The target is an SRPBCC family protein from a Planctomycetaceae bacterium: MEEQVLTVKASPERVYAFFSRPEQLSQAMASIEHCELLPGGKVRWVLEEKVDQGIRFRGDYIVAYDGDGAEHVSWRSVEGNMRNDGDVWIKSLPGGGSEVRYRESVEPELPITPLMARLIKPLVARELRREIIQFLERVRDHLSN

The starting binder is a 64-residue minibinder: DLFPIFALAIRLQRIADDDDDDGSSSSSRRRYLARKAYDELLELKGGDLPIDFDEFYRQIRERR

The predicted pose of the binder on its target:
């Protein structure tokens, strides 16, 4: 579980629209091959395939998006080779702009033992935090104009 | 990027999943490869893992 807070100049309505529309989200995400809209607010995220020394991995997973229309967007893992859950909370700021609280967790479903999964978990968390910071910088840039 | 971490985990798991039953020489190579992988993981963790190599290798062989 990683959490970050971001301040943007965009209105809460523009922030909500950005996070609730996968096609806009994908423009700020790194390593996305495509996304596919499914019934029931579900989205399939397909990442770029990575290969190293005969090891291949392509993130391919489905999440269900939900939101209140104004202040909260969430996604919850449905299936696939990565469990990805998150939340975005949006507050209007005095004087204009928005505060965005972003929460995400990732758990890969790899062909590994429970021991190995436990040992890599802190490394995954640290790298996820780094990637979230970079993603939110791109989001801020996207929303600043 | 998460992929290097996933690739390491899969590589170590493949060491444990050796399908070739080729006796002691296969076991010696597996232990050597497991040691290299443990040392790489230890370095990534800044020298701080909750288990030593002997316990790591035992659990990998027991698929735990």
């Amino acid at each position: 579980m990683e959490e970050q807070v971001l301040t943007v100049k965009a209105s809460p309505e523009r922030v909500y629209a950005f996070f609730s529309r996968p096609e806009q989200l994908s423009q700020a995400m790194a390593s996305i091959e495509h996304c596919e809209l499914l019934p029931g607010g579900k989205v399939r995220w397909v990442l770029e395939e990575k290969v190293d020394q005969g090891i291949r991995f392509r993130g391919d997973y489905i999440v269900a998006y939900d939101g209140d229309g104004a202040e909260h967007v969430s996604w919850r893992s449905v299936e696939g080779n990565m469990r990805n859950d998150g939340d975005v909370w949006i507050k209007s700021l005095p004087g204009g702009g928005s505060e965005v609280r972003y929460r995400e967790s990732v758990e890969p479903e790899l062909p590994i033992t429970p021991l190995m999964a436990r040992l890599i978990k802190p490394l995954v968390a640290r790298e996820l935090r780094r990637e979230i910071i970079q993603f939110l910088e791109r989001v801020r840039d996207h929303l600043s104009n | 990027d998460l992929f290097p971490i996933f690739a390491l985990a899969i590589r170590l798991q493949r060491i444990a999943d050796d399908d070739d039953d080729d006796g002691s020489s296969s076991s010696s190579r597996r232990r050597y490869l497991a040691r290299k992988a443990y040392d790489e993981l230890l370095e990534l963790k800044g020298g701080d893992l909750p288990i030593d190599f002997d316990e790591f290798y035992r659990q990998i062989r027991e698929r735990r």

The target's site has a helical side, where Leu115, Met116, Leu119, Ile120, Leu123 and Val124 form a greasy surface next to acidic Glu127 and Glu131. Strands and loops supply the rest, including Lys50, Ile55, Phe57 and the stretch from Pro108 to Thr113. The binder lays its first helix across this site, and its other two helices meet the helical side.

All structures and binding effects described here come from computation, and none has been measured. Each variant is compared with the reference, the best design so far, which begins as the starting binder.

## Variant 1: positions 12 and 64

In the binder, leucine 12 goes to lysine and arginine 64 to histidine. Leu12 rests on the target's Met116, while terminal Arg64 only grazes its Thr113. The variant scores far below the reference and yields no reliable bound structure. A charge against methionine is a plausible cause, but the two swaps cannot be separated.

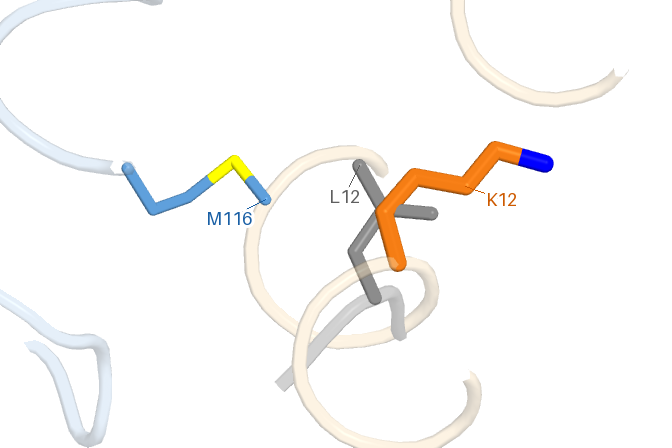
Leucine 12 to lysine beside Met116, with the old side chain gray, the new one orange and target residues blue. These views use one predicted model apiece and draw its polar contacts as dashes; the text goes by what most predictions agree on, which may be fewer bonds.

## Variant 2: position 13

Next comes glutamine 13 to lysine. Gln13 touches the target's Ile112 and hydrogen-bonds to the backbone of Thr113. The swap is predicted to be tolerated, with no real gain. Lys13 gives up the bond and lies along Pro111 and Ile112, where packing by its long carbon chain may compensate.

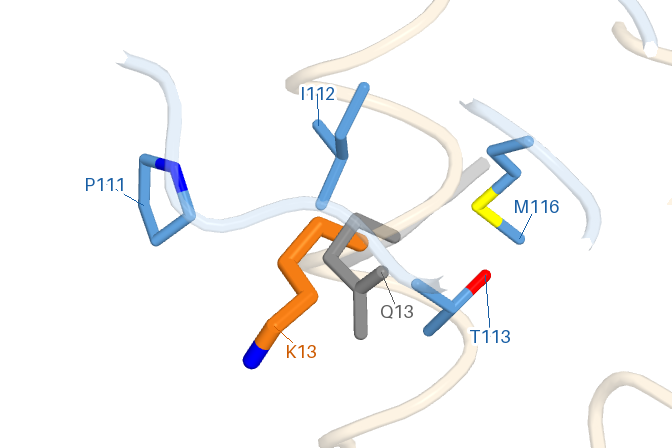
Glutamine 13 to lysine, with the target's Pro111, Ile112, Thr113 and Met116.

## Variant 3: positions 2 and 10

This variant changes leucine 2 to histidine and isoleucine 10 to tyrosine. Leu2 contacts the target's Val124 and Glu127, with a backbone hydrogen bond to Glu131, and Ile10 contacts Ile55 and Pro111. The pair is predicted to diminish binding sharply, and no dependable pose emerges. Histidine may be too polar for its spot, or tyrosine too bulky.

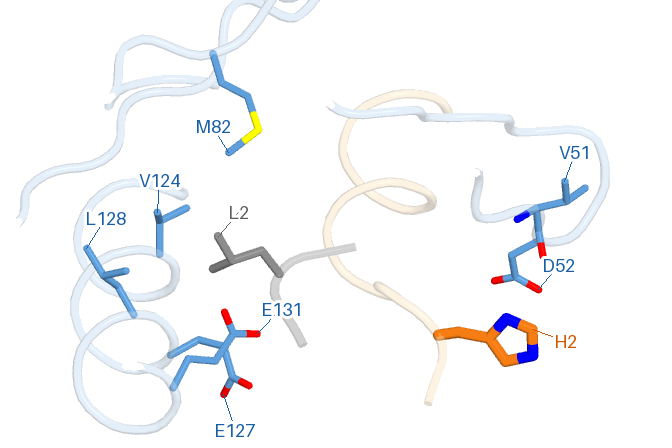
Leucine 2 to histidine, overlaid on the reference pose near the target's Val124, Glu127, Leu128 and Glu131.

## Variant 4: positions 5 and 13

Isoleucine 5 becomes tryptophan and glutamine 13 becomes phenylalanine. Ile5 nestles among the target's Ile120, Leu123, Val124 and Glu127, while Gln13 bonds to the Thr113 backbone. A much weaker binder is expected, and its placement is uncertain. Either large ring could crowd the first helix away from the target.

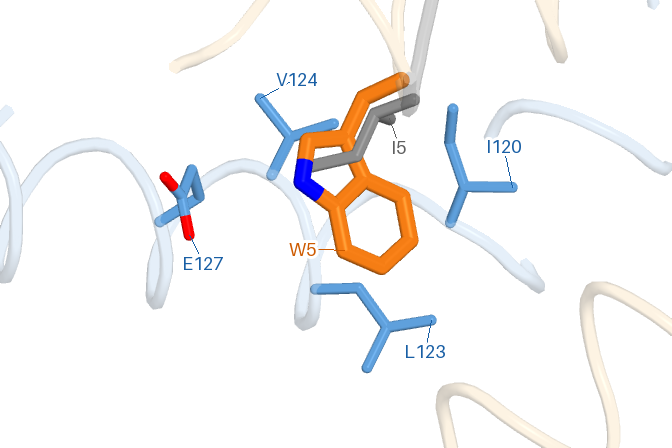
Isoleucine 5 to tryptophan, with the target's Ile120, Leu123, Val124 and Glu127.

## Variant 5: positions 5 and 56

Here isoleucine 5 goes to lysine and phenylalanine 56 to tyrosine. Ile5 covers the patch around the target's Ile120, and Phe56, in the binder's third helix, touches Met116 and Leu119. Together the swaps are predicted to impair binding. Lys5 keeps Leu123 and forms a salt bridge with Glu127 but loses Ile120 and Val124, while Tyr56 trades Met116 for Leu115. The salt bridge probably cannot repay the lost nonpolar packing.

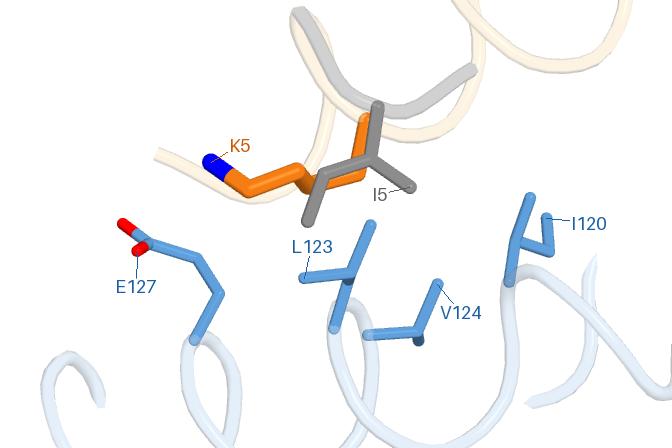
Isoleucine 5 to lysine, with the target's Ile120, Leu123, Val124 and Glu127.

## Variant 6: position 2

The swap is leucine 2 to isoleucine, at a residue lying against the target's Val124 and Glu127. The variant scores about level with the reference. Ile2 keeps both contacts and the backbone bond to Glu131, suggesting that the branching of this side chain matters little.

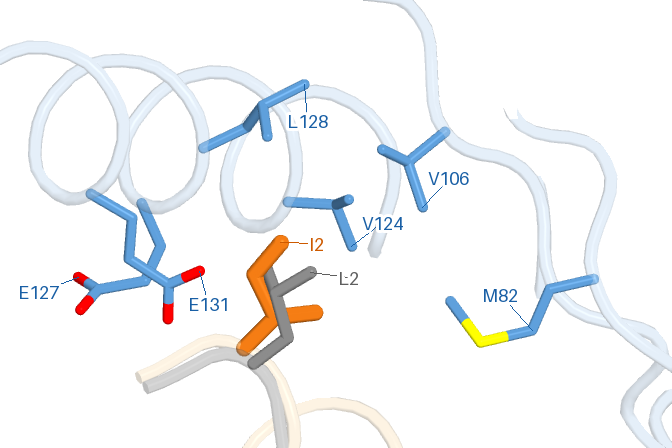
Leucine 2 to isoleucine, near the target's Val124, Glu127, Leu128 and Glu131.

## Variant 7: position 6

Changing phenylalanine 6 to serine removes a ring that sits against the target's Phe57, Pro108 and Leu110. This is predicted to be severely damaging, leaving no trustworthy model of the complex. Small, polar serine cannot fill that hydrophobic space, so Phe6 is probably a main anchor.

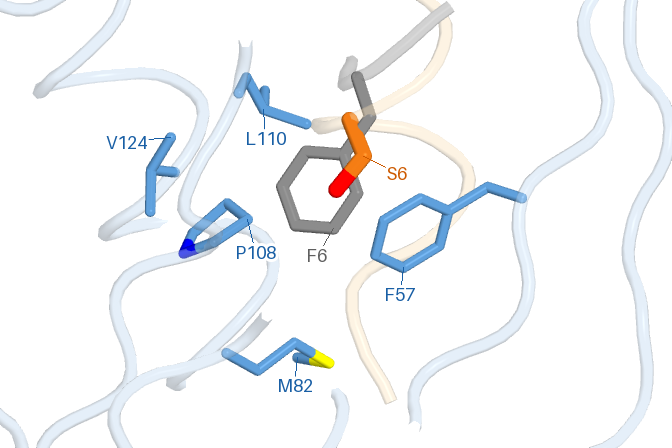
Phenylalanine 6 to serine, with the target's Phe57, Met82, Pro108, Leu110 and Val124.

## Variant 8: positions 13 and 14

This variant combines glutamine 13 to lysine with arginine 14 to glutamate. Gln13 meets the target's Ile112 and Thr113, whereas Arg14 only brushes Gly54 and Ile55. Predicted binding is essentially unchanged. Lys13 rests on Pro111, and Glu14 hardly reaches Ile55. Position 14 seems peripheral enough to accept a charge reversal.

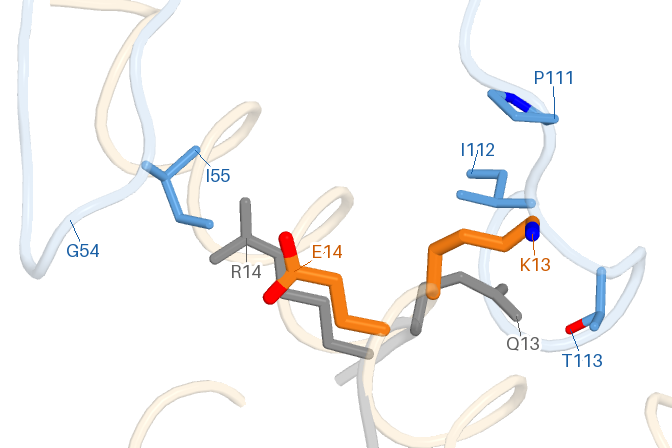
Glutamine 13 to lysine and arginine 14 to glutamate, near the target's Gly54, Ile55, Pro111, Ile112 and Thr113.

## Variant 9: position 3

The swap phenylalanine 3 to aspartate replaces a ring spread over the target's Lys50, Val51, Asp52, Ile55 and Phe57. The result scores below the reference. Asp3 retains only Lys50, and the binder's Asp1 loses its salt bridge to that lysine. A nearby opposite charge appears to be a poor substitute for broad packing.

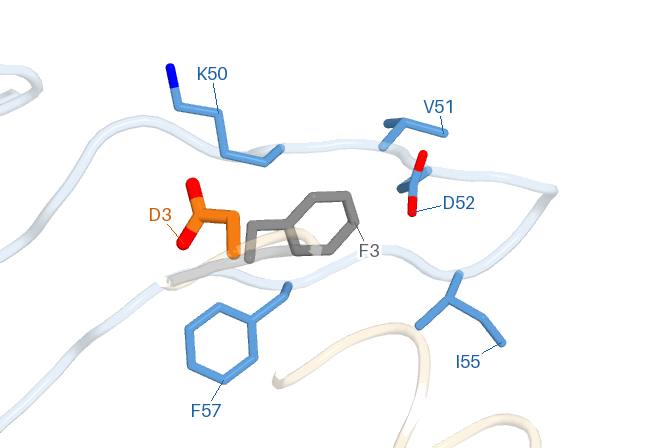
Phenylalanine 3 to aspartate, with the target's Lys50, Val51, Asp52, Ile55 and Phe57.

## Variant 10: positions 3 and 14

Now phenylalanine 3 goes to serine and arginine 14 to methionine. Phe3 covers the target's strands around Val51 and Phe57, and Arg14 skims Gly54 and Ile55. This is expected to be a weaker binder. Ser3 touches only Lys50, and although Met14 settles on Ile55, that probably does not make up for the missing ring.

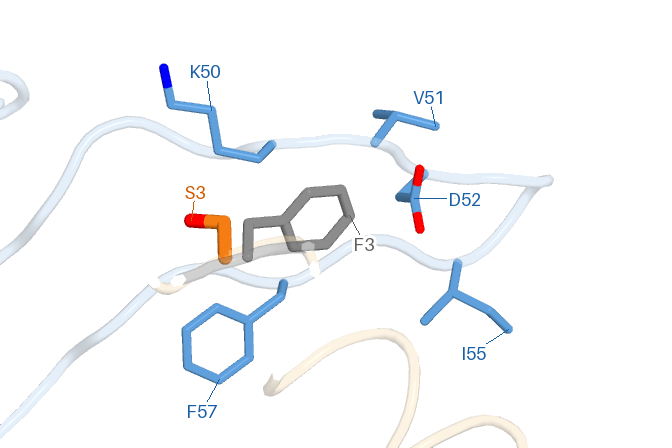
Phenylalanine 3 to serine, with the target's Lys50, Val51, Asp52, Ile55 and Phe57.

## Variant 11: positions 3 and 11

Phenylalanine 3 becomes asparagine and arginine 11 becomes tryptophan. Both original residues touch the target's Ile55, with Phe3 also covering the neighboring strands. The variant scores far below the reference and cannot be placed with confidence. Losing Phe3 likely contributes, as in the preceding variants, and the bulky tryptophan may add to the cost.

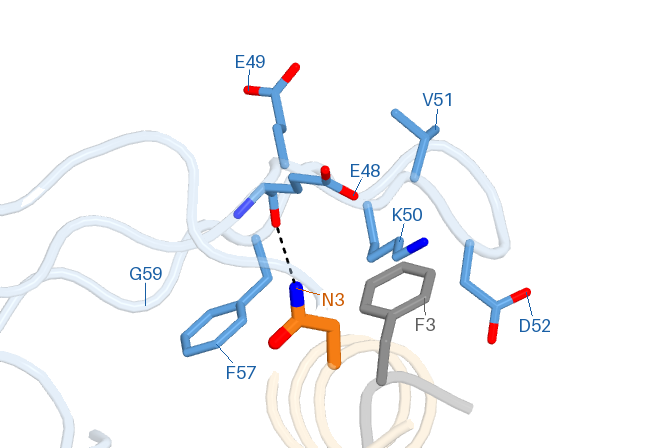
Phenylalanine 3 to asparagine, near the target's Lys50, Val51, Asp52 and Phe57.

## Variant 12: position 41

In the binder's second helix, leucine 41 to alanine shortens a side chain that leans on the target's Leu123. The swap is predicted to diminish binding. Ala41 scarcely reaches Leu123, and a new salt bridge between the binder's Arg11 and the target's Asp52 apparently does not offset the gap.

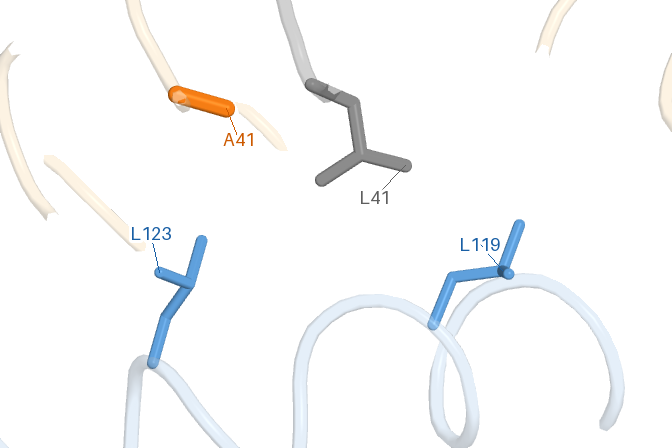
Leucine 41 to alanine, with the target's Leu119 and Leu123.

## Variant 13: positions 11 and 64

The swaps are arginine 11 to glycine and arginine 64 to glycine. Arg11 lies on the target's Ile55, and Arg64 lightly touches Thr113. They are predicted to impair binding greatly. Gly11 keeps only a trace of its contact, and Gly64 has no lasting one. Glycine may also loosen the first helix, though neither swap is tested alone.

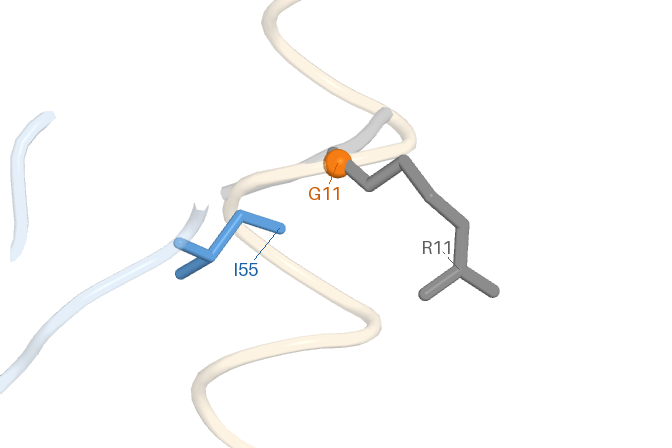
Arginine 11 to glycine, beside the target's Ile55.

## Variant 14: positions 3 and 63

Here phenylalanine 3 to aspartate is paired with arginine 63 to asparagine. Phe3 spans the target's strands, while Arg63 just grazes Thr113. A far weaker binder is expected. Asp3 touches only Lys50 and Phe57, and Asn63 still grazes Thr113. The drop exceeds that for Asp3 alone, which implicates the second swap, although its contacts do not show why.

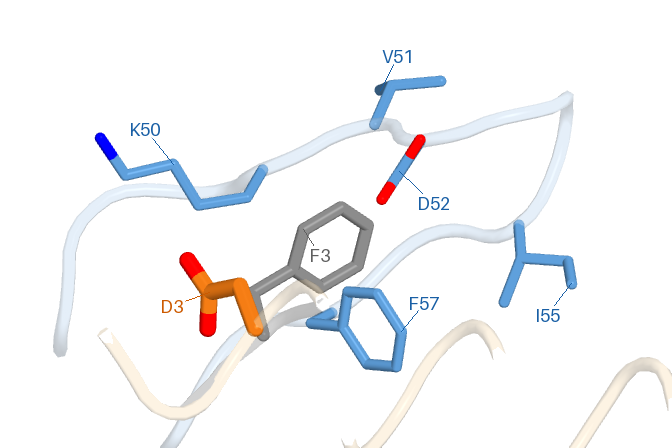
Phenylalanine 3 to aspartate, with the target's Lys50, Val51, Asp52, Ile55 and Phe57.

## Variant 15: positions 5 and 13

This variant takes isoleucine 5 to arginine and glutamine 13 to leucine. Ile5 sits on the target's Ile120, Leu123 and Val124, and Gln13 bonds to the Thr113 backbone. The combination is predicted to be highly damaging, with no convincing pose. Every variant replacing Ile5 has fallen behind, hinting that compact and nonpolar suits this spot, but each carries a second swap.

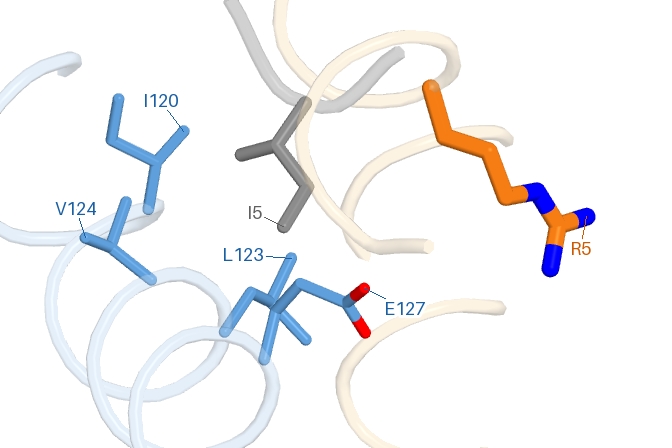
Isoleucine 5 to arginine, overlaid on the reference pose with the target's Ile120, Leu123, Val124 and Glu127.

## Variant 16: positions 2 and 44

Leucine 2 becomes phenylalanine and leucine 44 becomes methionine. Leu2 contacts the target's Val124 and Glu127, while Leu44 hardly meets Leu123 and Arg126. The pair is predicted to improve binding and becomes the reference. Phe2 extends its packing to Leu128 and Glu131. Met44 lies on Leu123, with a backbone-mediated hydrogen bond to Arg126. Both seem to cover more of the target's helix, and either could account for the gain.

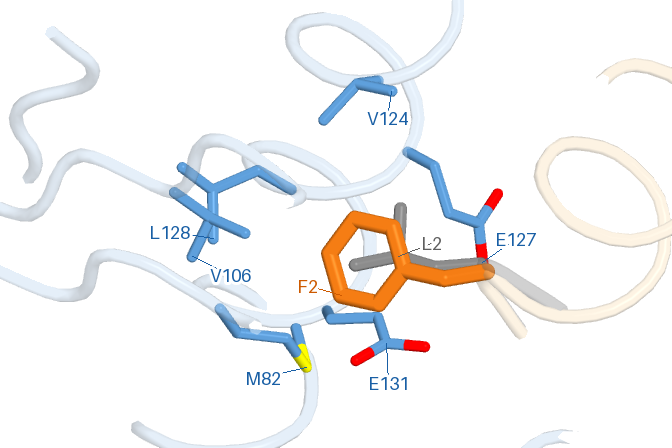
Leucine 2 to phenylalanine, near the target's Val106, Val124, Glu127, Leu128 and Glu131.

## Variant 17: position 45

On this reference, the swap is lysine 45 to tyrosine, at a residue touching the target's Leu123. The variant scores above the reference and takes its place. Tyr45 packs against Leu119 and Leu123 and hydrogen-bonds to the Leu119 backbone. Tyrosine likely fits because it offers a ring for the leucines and a hydroxyl for the main chain.

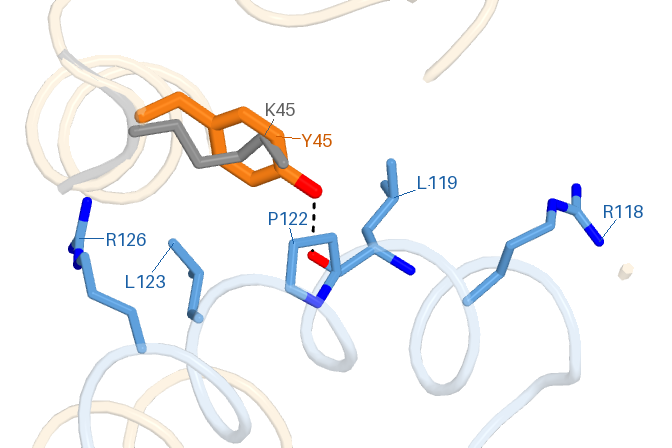
Lysine 45 to tyrosine, with the target's Arg118, Leu119, Pro122, Leu123 and Arg126.

## Variant 18: position 62

The swap glutamate 62 to arginine alters a third-helix residue with no persistent target contact. It is predicted to diminish binding substantially and is not kept. Arg62 makes no steady contact either, but the binder's Leu41 loses the target's Leu119, and its Ile51 and Arg64 lose Leu115. The effect is presumably indirect, perhaps from added positive charge unsettling an arginine-rich tail.

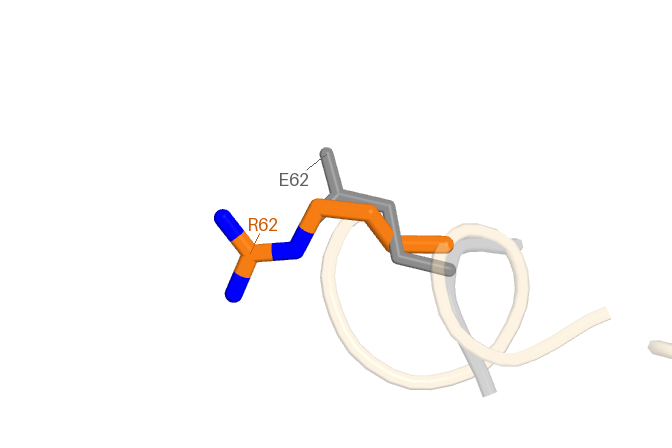
Glutamate 62 to arginine, with no target residue close enough to draw.

## Variant 19: positions 10 and 12

The swaps are isoleucine 10 to leucine and leucine 12 to valine. In the reference, Ile10 touches the target's Ile55 and Leu12 its Met116. Predicted to boost binding, the pair is carried forward. Leu10 reaches Pro111 and Ile112 as well as Ile55, Val12 stays on Met116, and the binder's Leu8 joins it there. These modest changes of shape may seat the helix more snugly, though their separate effects are unknown.

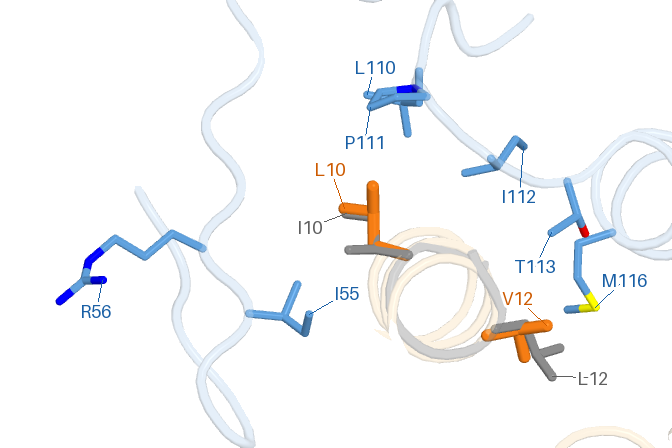
Isoleucine 10 to leucine and leucine 12 to valine, near the target's Ile55, Pro111, Ile112 and Met116.

## What this target wants

The best design carries Phe2, Leu10, Val12, Met44 and Tyr45, and it scores far above the start, with a confidently predicted interface: DFFPIFALALRVQRIADDDDDDGSSSSSRRRYLARKAYDELLEMYGGDLPIDFDEFYRQIRERR

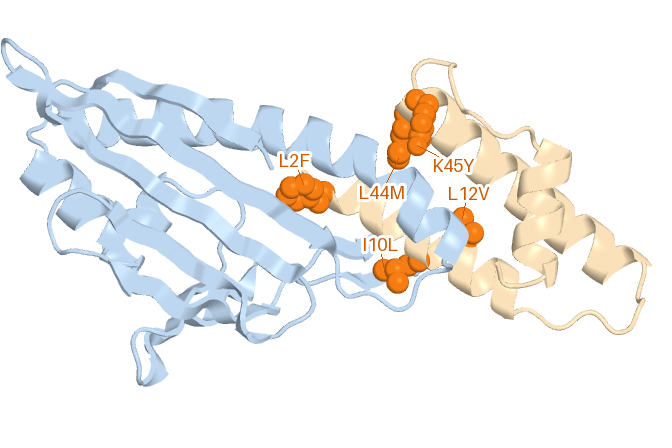
The final complex, with the target pale blue, the binder pale orange and side chains that differ from the start as orange spheres.

The predictions favor a largely hydrophobic face on the binder's first helix. Phe6 against the target's Phe57, Pro108 and Leu110, and Phe3 over its strands, are the clearest anchors. Evidence from paired swaps also supports phenylalanine at position 2, isoleucine at 5, and aliphatic side chains at 10 and 12. On the second helix, the models prefer Leu41, Tyr45 and probably Met44, which together cover the target's Leu119 and Leu123. Binder positions 13 and 14 have some freedom among long polar or charged residues.

The predictions argue against small polar replacements for the anchor rings and against shortening Leu41. Less certainly, they disfavor charges at positions 5 and 12, large rings at 5 and 10, and glycine or tryptophan at 11. New salt bridges do not appear to rescue lost packing. The binder's tail is best left alone, since every variant altering positions 62 to 64 is predicted to bind much more weakly.